# A nanobody on an SseB N-terminal domain-containing protein: side chains at the interface

## The target and its site

The target is an SseB protein N-terminal domain-containing protein from Desulfuromonadaceae, and the sequence used here may be one domain of it. The binder is a nanobody, a single antibody domain that reaches its target through three loops, CDR1, CDR2 and CDR3. Every structure and every binding outcome below is computed, not measured, so whether any of these designs really binds is unknown.

Target sequence: MSQLDQALEACLQDPTKQEDYYRLILNSDFYIPLQEDDSETPMKERDEVLPLIVQNEEKPYLLLFDSEERLNEWAKQPTHFAILTGLAAADLSPPALHWAVNLGGKFVKEFVPDEIAHLKELATEEEPSD

Starting binder sequence: EVQLQESGGGLVQAGGSLRLSCAASGRTDSILDMGWFRQAPGKEREFVAEINWPLGSTYYADSVKGRFTISRDNAKNTVYLQMNSLKPEDTAVYYCAAIPFLGSGYDYWGQGTQVTVSS

Folding the sequences together gives this model.
């Protein structure tokens, strides 16, 4: 079990730990699979690498894995990836984007757009006033 | 909901070949992976092969590597299992199964198709 798996499990048992889980997400490194370059157009710029976006029920999902091993287990093959913190991933996420963290595993977690918006708010706050 | 229907099972002599098909229907745009499992009498169900729906990548149990090939036809929402060089120990009921998107395991199962390999 990863640190994220343990934190998710703790959060499910005790909702008061949800903020701790979100802060761990923000500070964690994620392996994010990239779009495969279509070999039919080899002149694509390599500096413009884009994350893989998977559609599910017409909702766009960014895939985040907490280790390269987990990404490879899902992909079944070596796959190009970028490494971003949860903070960086949240900053890059447009309003309608969903996340699937550790897809294909026992501890998969969806983040809906409202949750990602909350992560962005949490990252910018110095101290909650309540 | 996803429904899965296997076909192509039957009786074959050792060394022969069979091709199984699994047609998916319903909300097939919510499938993450599809795979084949098998269960021989008195044994636990075991993994055979899997194909990742978004990427098309494949994975096989060691016992079937080099003999079996999983493939898909996205236009028909169908997964195939080509079984070559069959052995009596391949005798089993073969099940098609699918992992839903955001699922952690195989939640959708077909009814199974019998494969019998005789000497």
């Amino acid at each position: 079990m990863s640190q994220l798996d343990q934190a998710l499990e703790a959060c499910l048992q005790d909702p008061t730990k949800q903020e701790d889980y979100y802060r761990l997400i923000l500070n964690s490194d994620f392996y994010i699979p990239l779009q495969e370059d279509d070999s039919e157009t080899p002149m694509k710029e390599r500096d413009e690498v884009l994350p893989l976006i998977v559609q599910n029920e017409e909702k766009p999902y960014l895939l985040l894995f907490d280790s390269e091993e987990r990404l490879n287990e899902w992909a079944k093959q070596p796959t190009h990836f970028a490494i971003l913190t949860g903070l960086a991933a949240a900053d890059l996420s447009p309003p309608a984007l969903h996340w699937a963290v550790n897809l294909g595993g026992k501890f998969v977690k969806e983040f809906v757009p409202d949750e990602i918006a909350h992560l962005k708010e949490l990252a910018t706050e110095e101290e909650p006033s309540d | 909901e996803v429904q899965l229907q296997e076909s192509g099972g039957g009786l074959v002599q050792a060394g022969g070949s069979l091709r199984l098909s699994c047609a998916a229907s319903g909300r097939t745009d919510s499938i993450l992976d599809m795979g084949w499992f098998r269960q021989a009498p008195g044994k636990e169900r075991e993994f055979v092969a899997e194909i990742n729906w978004p990427l098309g990548s494949t994975y096989y149990a060691d016992s079937v590597k080099g003999r079996f090939t999983i493939s898909r036809d996205n236009a028909k929402n169908t997964v195939y299992l080509q079984m070559n060089s069959l052995k009596p120990e391949d005798t089993a009921v073969y099940y098609c199964a699918a992992i839903p998107f955001l699922g952690s395991g195989y939640d959708y199962w077909g009814q199974g198709t019998q494969v019998t390999v005789s000497s």

Residues are numbered sequentially along each chain, so antibody numbering schemes do not apply. The site combines strand residues of the target, among them Val54, Asn56, Tyr61 and Ala100, with Trp74 and Ala75 from a helix and loop residues such as Glu57, Lys76, Leu103 and Lys106. It therefore offers greasy surface beside both positive and negative charge.

In the starting design, CDR1 places Arg27 against target Glu57 and Asp33 against target Lys76. CDR2 covers Trp74, Ala75 and Lys76, and CDR3 lays Phe101 and Leu102 over the strands. Each variant below is compared with the parent, meaning the best design so far.

## The strand face, Glu57 and the helix

The binder bearing L102S is predicted to stick to the target far worse than the parent, which stays in place. Leu102 sits in CDR3 and rests against the target's Tyr61, Ala100 and Glu110. The model offers no reliable pose for Ser102. The likely reason is lost greasy contact, since serine is smaller and polar, and this variant carries no other change.

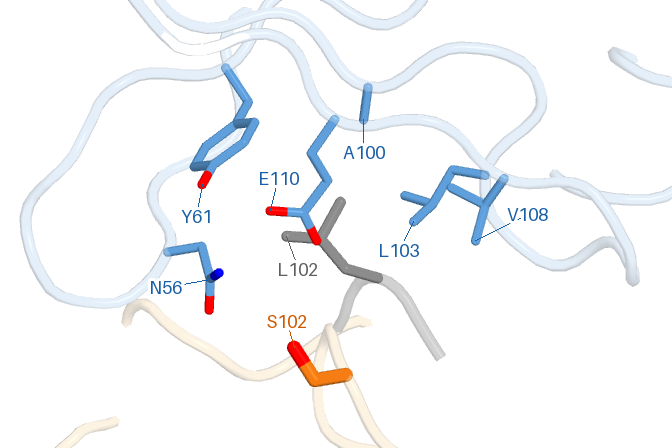
Close-up of L102S, with the old side chain in gray, the new one in orange and target residues including Tyr61, Ala100 and Glu110 in blue. In every panel, a dashed line is a polar contact in that particular model; a bond that most other predictions lack is treated as absent in the text.

With R27K + L55D, predicted binding weakens sharply, and the parent is kept. In CDR1, Arg27 forms a salt bridge with target Glu57; in CDR2, Leu55 lies against Trp74 and Ala75. Neither new residue has a trustworthy pose. Lysine keeps the positive charge, so the charged aspartate facing a greasy patch is the likelier problem, though the pair is not separated.

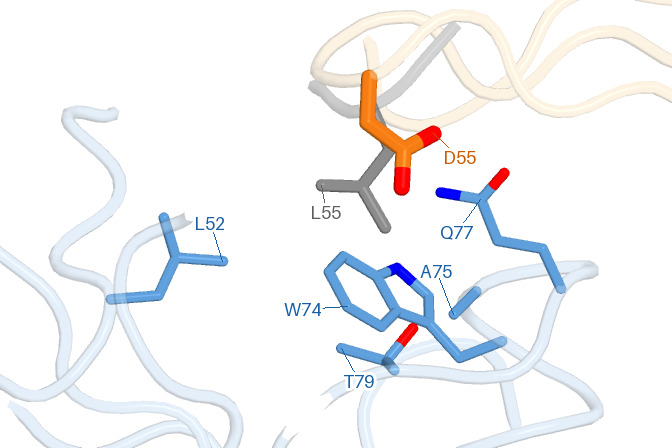
Close-up of L55D, laid onto the earlier design's pose, with target residues including Trp74 and Ala75.

Next to the parent, the F101W + G103F variant is predicted to bind the target worse, so neither change is carried forward. Phe101 touches target Val54, Asn56, Tyr61 and Leu103, while Gly103 only grazes Gly104, Gly105 and Val108. Both replacements are larger, and the added bulk may be hard to fit, but with no dependable pose this remains a guess.

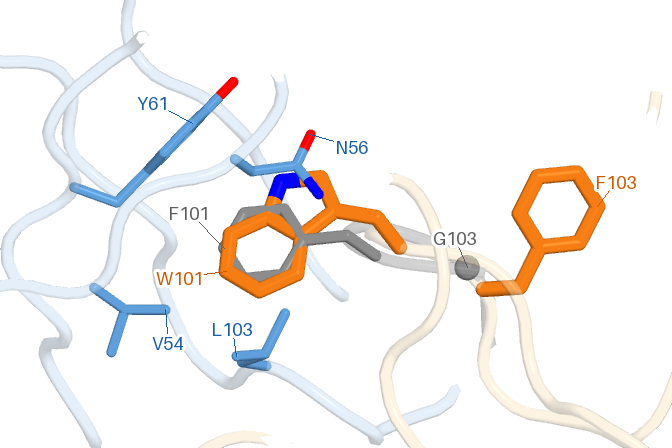
Close-up of F101W and G103F, with target residues Val54, Asn56, Tyr61 and Leu103.

## Around Trp74 and Lys76

L32V + D33S + P54G in the binder is expected to lower affinity for the target by a wide margin, and the parent stands. Leu32 touches target Trp74 and Leu103, Asp33 pairs with Lys76, and Pro54 leans on Trp74. Serine has no charge to offer Lys76, and the other two changes shrink side chains near Trp74. The three losses cannot be told apart, as the variant's contacts are not resolved with confidence.

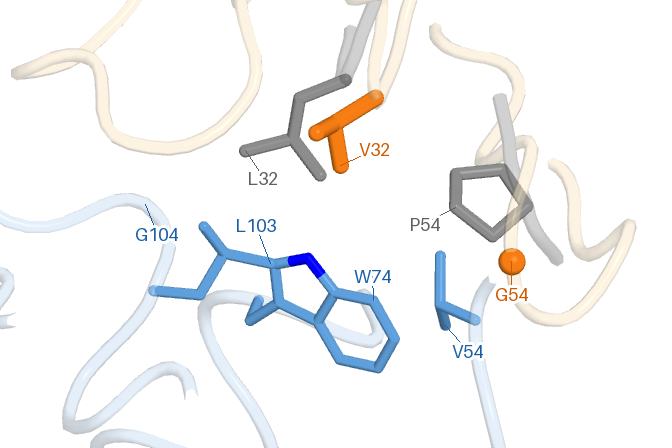
Close-up of L32V and P54G, with target residues Val54, Trp74, Leu103 and Gly104.

L55M + F101Y, when placed in the parent, is predicted to shift binding strongly and unfavorably; the parent is retained. Both changes look mild. Leu55 covers Trp74 and Ala75 of the target, and Phe101 meets Val54, Asn56, Tyr61 and Leu103. Tyrosine adds a polar hydroxyl to a ring in largely greasy surroundings, which may cost something, but the model settles on no clear pose, and either change could be responsible.

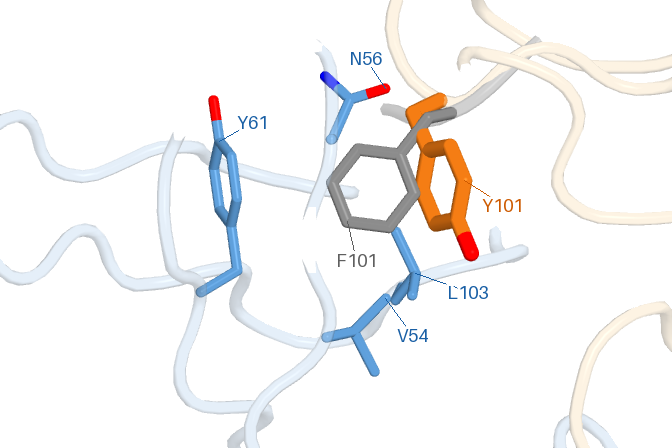
Close-up of F101Y, laid onto the earlier design's pose, with target residues Val54, Asn56, Tyr61 and Leu103.

The binder bearing N52Y + G103D is predicted to stick to the target far worse than the parent, which is unchanged. The side chain of Asn52, in CDR2, hydrogen-bonds to the backbone of target Trp74. Tyrosine is much larger and may not be able to replace that bond. Asp103 also brings a new charge to CDR3, and the two effects remain entangled, with no firm pose for either residue.

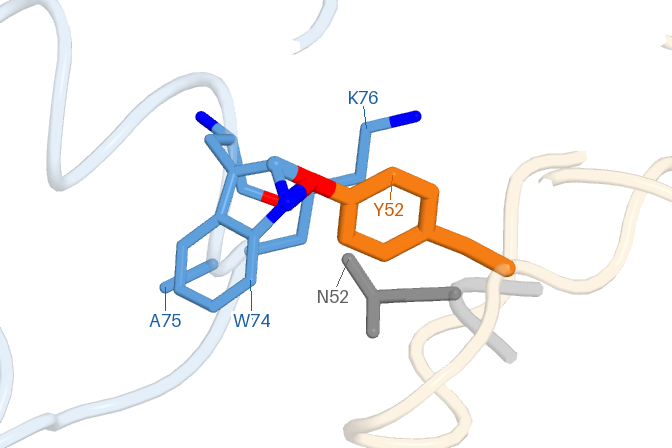
Close-up of N52Y, with target residues Trp74, Ala75 and Lys76.

With S30Q + L55Y, binding is predicted to weaken, and the parent goes on as it is. Ser30, in CDR1, makes only slight contact with target Asn56 and Glu57, whereas Leu55 sits squarely on Trp74 and Ala75. Tyrosine is bulkier and more polar than leucine, a plausible handicap there. The longer glutamine may contribute too, and no reliable pose decides between them.

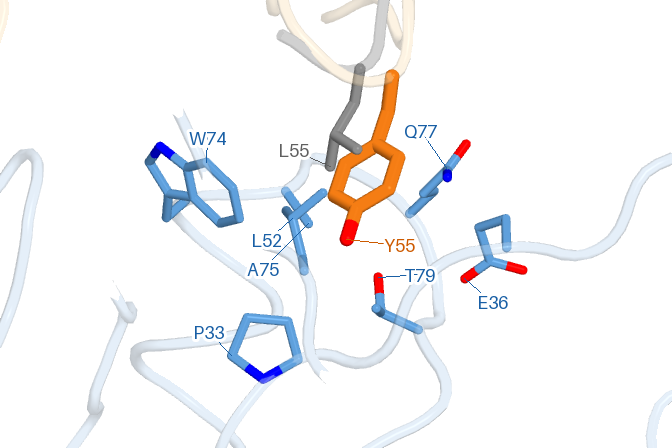
Close-up of L55Y, with target residues including Trp74, Ala75 and Gln77.

Next to the parent, the D29K + E50W + F101E variant is predicted to bind the target far worse, and none of its changes is kept. Asp29 lies lightly near Gln55, Asn56 and Glu57 of the target, so a lysine there could in principle suit Glu57. The other two changes look costlier: Trp50 cannot form the salt bridge that Glu50 makes with Lys76, and Glu101 puts a charge where Phe101 has greasy neighbours. The pose is too uncertain to apportion blame.

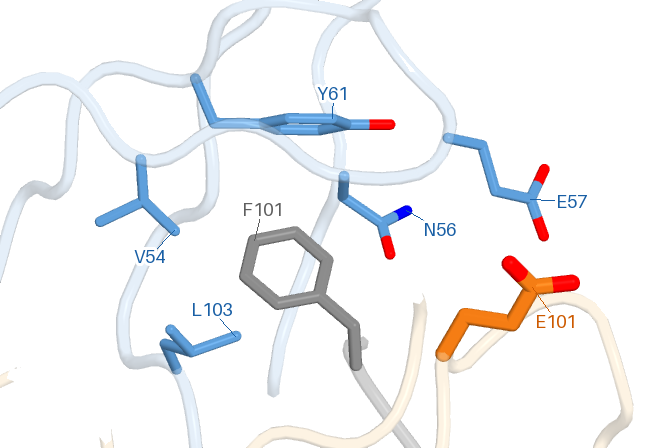
Close-up of F101E, laid onto the earlier design's pose, with target residues including Val54, Tyr61 and Leu103.

## The acid facing Lys76, and its neighbours

D33E in the binder is expected to raise affinity for the target, and the variant becomes the new parent. Glutamate has the same charge as aspartate on a longer side chain, and it keeps the salt bridge with target Lys76. Elsewhere, Ser30 now rests on Glu57, Asp29 comes near that same like-charged residue, and Leu32 loses Trp74. This mixed picture does not explain the gain.

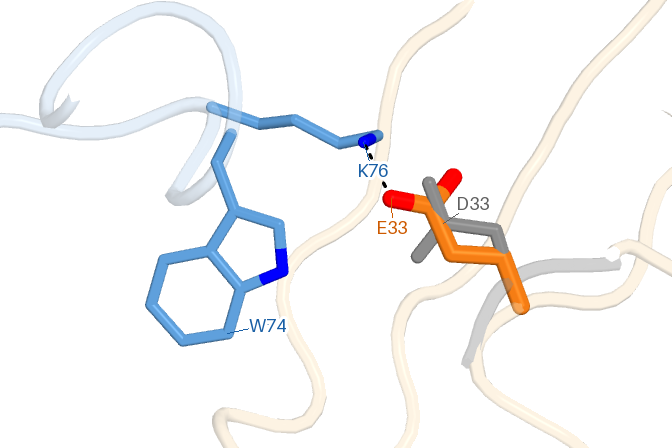
Close-up of D33E, with target residues Trp74 and Lys76.

L55F + S104Q, when placed in the parent, is predicted to shift binding strongly and unfavorably, so the parent remains. Phe55 would stay greasy against Trp74 and Ala75 but is wider and more rigid than leucine, which may not suit the space. Ser104, in CDR3, touches target Lys106, and glutamine is considerably larger. No confident pose shows which change matters more.

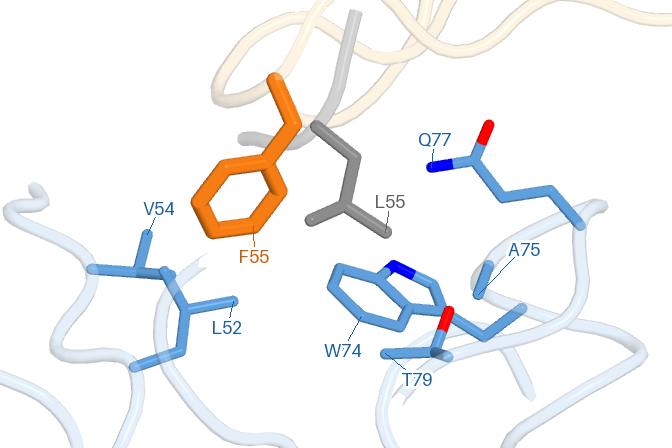
Close-up of L55F, laid onto the earlier design's pose, with target residues including Trp74, Ala75 and Gln77.

The binder bearing D29N + E50R + Y59K is predicted to stick to the target far worse than the parent, which carries on. Asn29 removes a negative charge close to target Glu57, which alone might be welcome. Near Lys76, however, Arg50 replaces the acid of a salt bridge with a positive charge, and Lys59 adds another where Tyr59 had made contact. Repulsion is the probable cause, though the three changes are untested singly and lack a dependable pose.

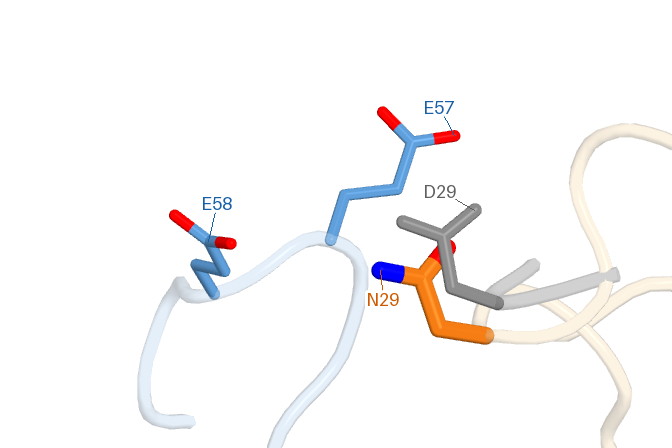
Close-up of D29N, with target residues Glu57 and Glu58.

## The CDR2 edge and Lys106

With P54S + S57N, predicted binding improves, and both changes pass into the new parent. Ser54 touches target Val54 and Trp74 more lightly than Pro54 did. Asn57 keeps the side-chain hydrogen bond to the backbone of Ala75, gains one to Gln77, and now also contacts Lys76. The extra polar contact may outweigh the lighter touch at position 54, but the pair is only seen together.

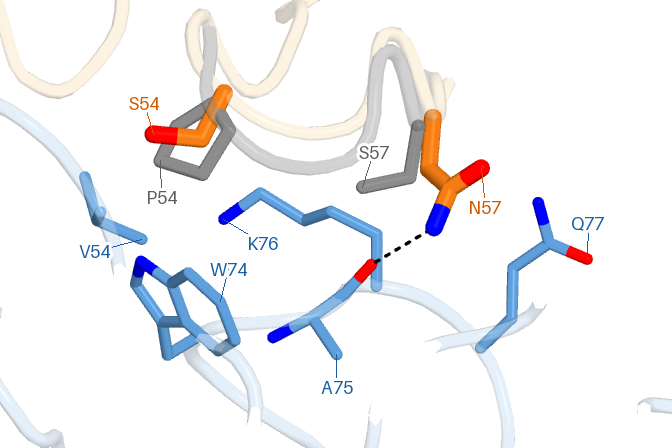
Close-up of P54S and S57N, with target residues including Trp74, Ala75 and Gln77.

Next to the parent, the N57S + S104T variant is predicted to bind the target better, and it takes over as parent. Position 57 returns to serine, giving up the bond to Gln77 while keeping the one to the Ala75 backbone and its contacts with Lys76 and Gln77. Thr104 still rests on Lys106, with an added methyl group, and Ser30 gains a hydrogen bond to Asn56. That new bond may help, but the contacts do not say which change brings the gain.

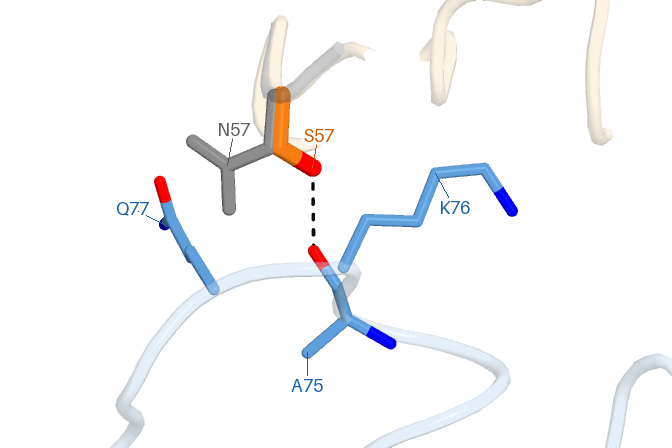
Close-up of N57S, with target residues Ala75, Lys76 and Gln77.

## CDR1, then the outer positions

L32Y in the binder is expected to lower affinity for the target by a wide margin, and the parent is kept. Leu32 touches target Leu103; Tyr32 instead meets Trp74 and Gly104. Meanwhile Asp29 loses its backbone-to-backbone hydrogen bond with Glu57, and Ser30 loses its bonds to Asn56 and Glu57. The larger ring probably disturbs the rest of CDR1, and here the change stands alone.

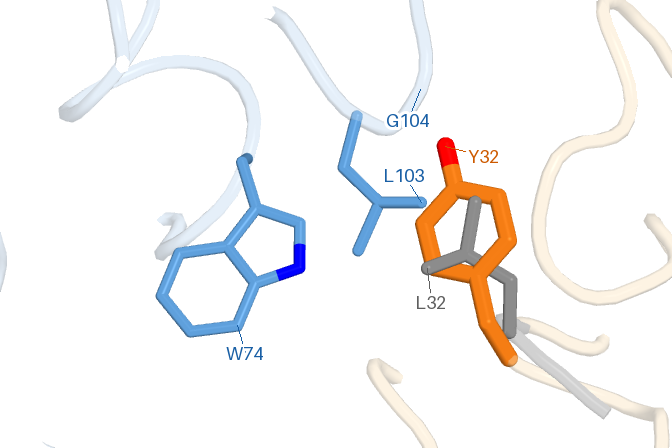
Close-up of L32Y, with target residues Trp74, Leu103 and Gly104.

E33D + I51L + G105E, when placed in the parent, is predicted to shift binding favorably, and all three changes are carried forward. Asp33 restores the shorter acid and still pairs with target Lys76. Leu51, in CDR2, and Glu105, in CDR3, make no lasting contact with the target, just like the residues they replace. The direct contacts therefore leave the improvement unexplained.

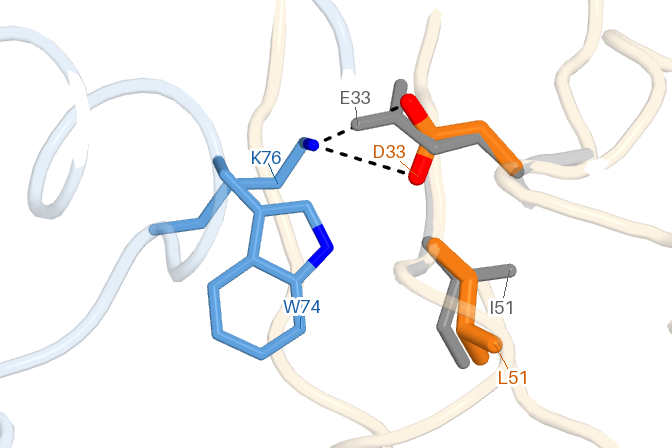
Close-up of E33D and I51L, with target residues Trp74 and Lys76.

The binder bearing R27H + L102R is predicted to stick to the target far worse than the parent, which stays. His27 loses the salt bridge and contact with Glu57. Arg102 gains a salt bridge with Glu110 and a hydrogen bond to Tyr61, yet Phe101 lets go of Val54 and Ser30 of Glu57. The new charge pair evidently does not compensate in the prediction, though the two changes are not separated.

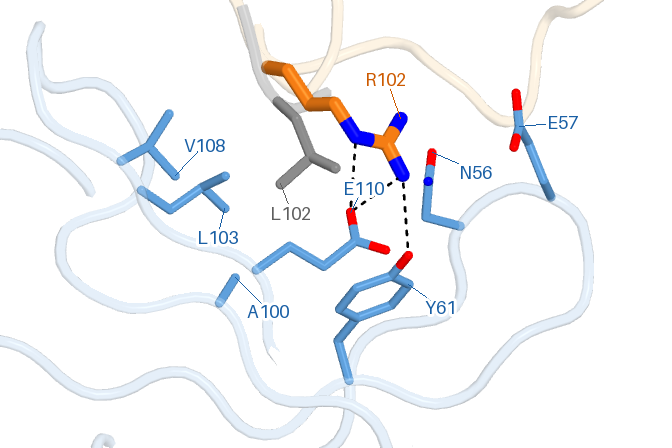
Close-up of L102R, with target residues including Tyr61, Ala100 and Glu110.

## The complete design

The best design overall is the E33D + I51L + G105E variant, predicted to bind far better than the starting design. It differs from that start by I51L, P54S, S104T and G105E, and its modelled interface is confident.

Final binder sequence: EVQLQESGGGLVQAGGSLRLSCAASGRTDSILDMGWFRQAPGKEREFVAELNWSLGSTYYADSVKGRFTISRDNAKNTVYLQMNSLKPEDTAVYYCAAIPFLGTEYDYWGQGTQVTVSS

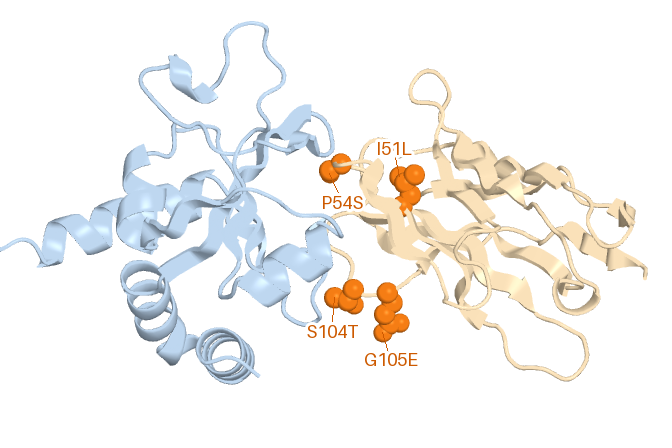
The whole final complex, with the target in pale blue, the binder in pale orange and the side chains that differ from the start as orange spheres.

## What this target wants from a binder

The predictions favor a greasy residue at CDR3 position 102, beside target Tyr61 and Glu110. Leucine is the best seen: serine alone is costly, and arginine fares badly alongside another change. Phenylalanine at 101 suits the patch of Val54, Tyr61 and Leu103, and leucine at 55 suits Trp74 and Ala75. No replacement tried at either position helps, though each arrives with other changes. Leucine at 32 is also favored, since tyrosine alone is harmful.

Lys76 calls for acids. Position 33 accepts aspartate or glutamate, with no settled preference, and glutamate at 50 adds a second salt bridge. Uncharged or positive replacements appear only in losing combinations. Arginine at 27 answers Glu57, while lysine and histidine there remain unproven rather than excluded.

At the edge, a small polar residue at 57 that bonds to the Ala75 backbone works as serine or asparagine, and asparagine at 52 makes a similar bond to Trp74. Serine at 54 and threonine at 104 belong to improved variants, but their separate worth is unknown, as is that of leucine at 51 and glutamate at 105. The changes to avoid first are polar or charged residues on the greasy patches, positive charge near Lys76, and extra bulk where leucine already fits.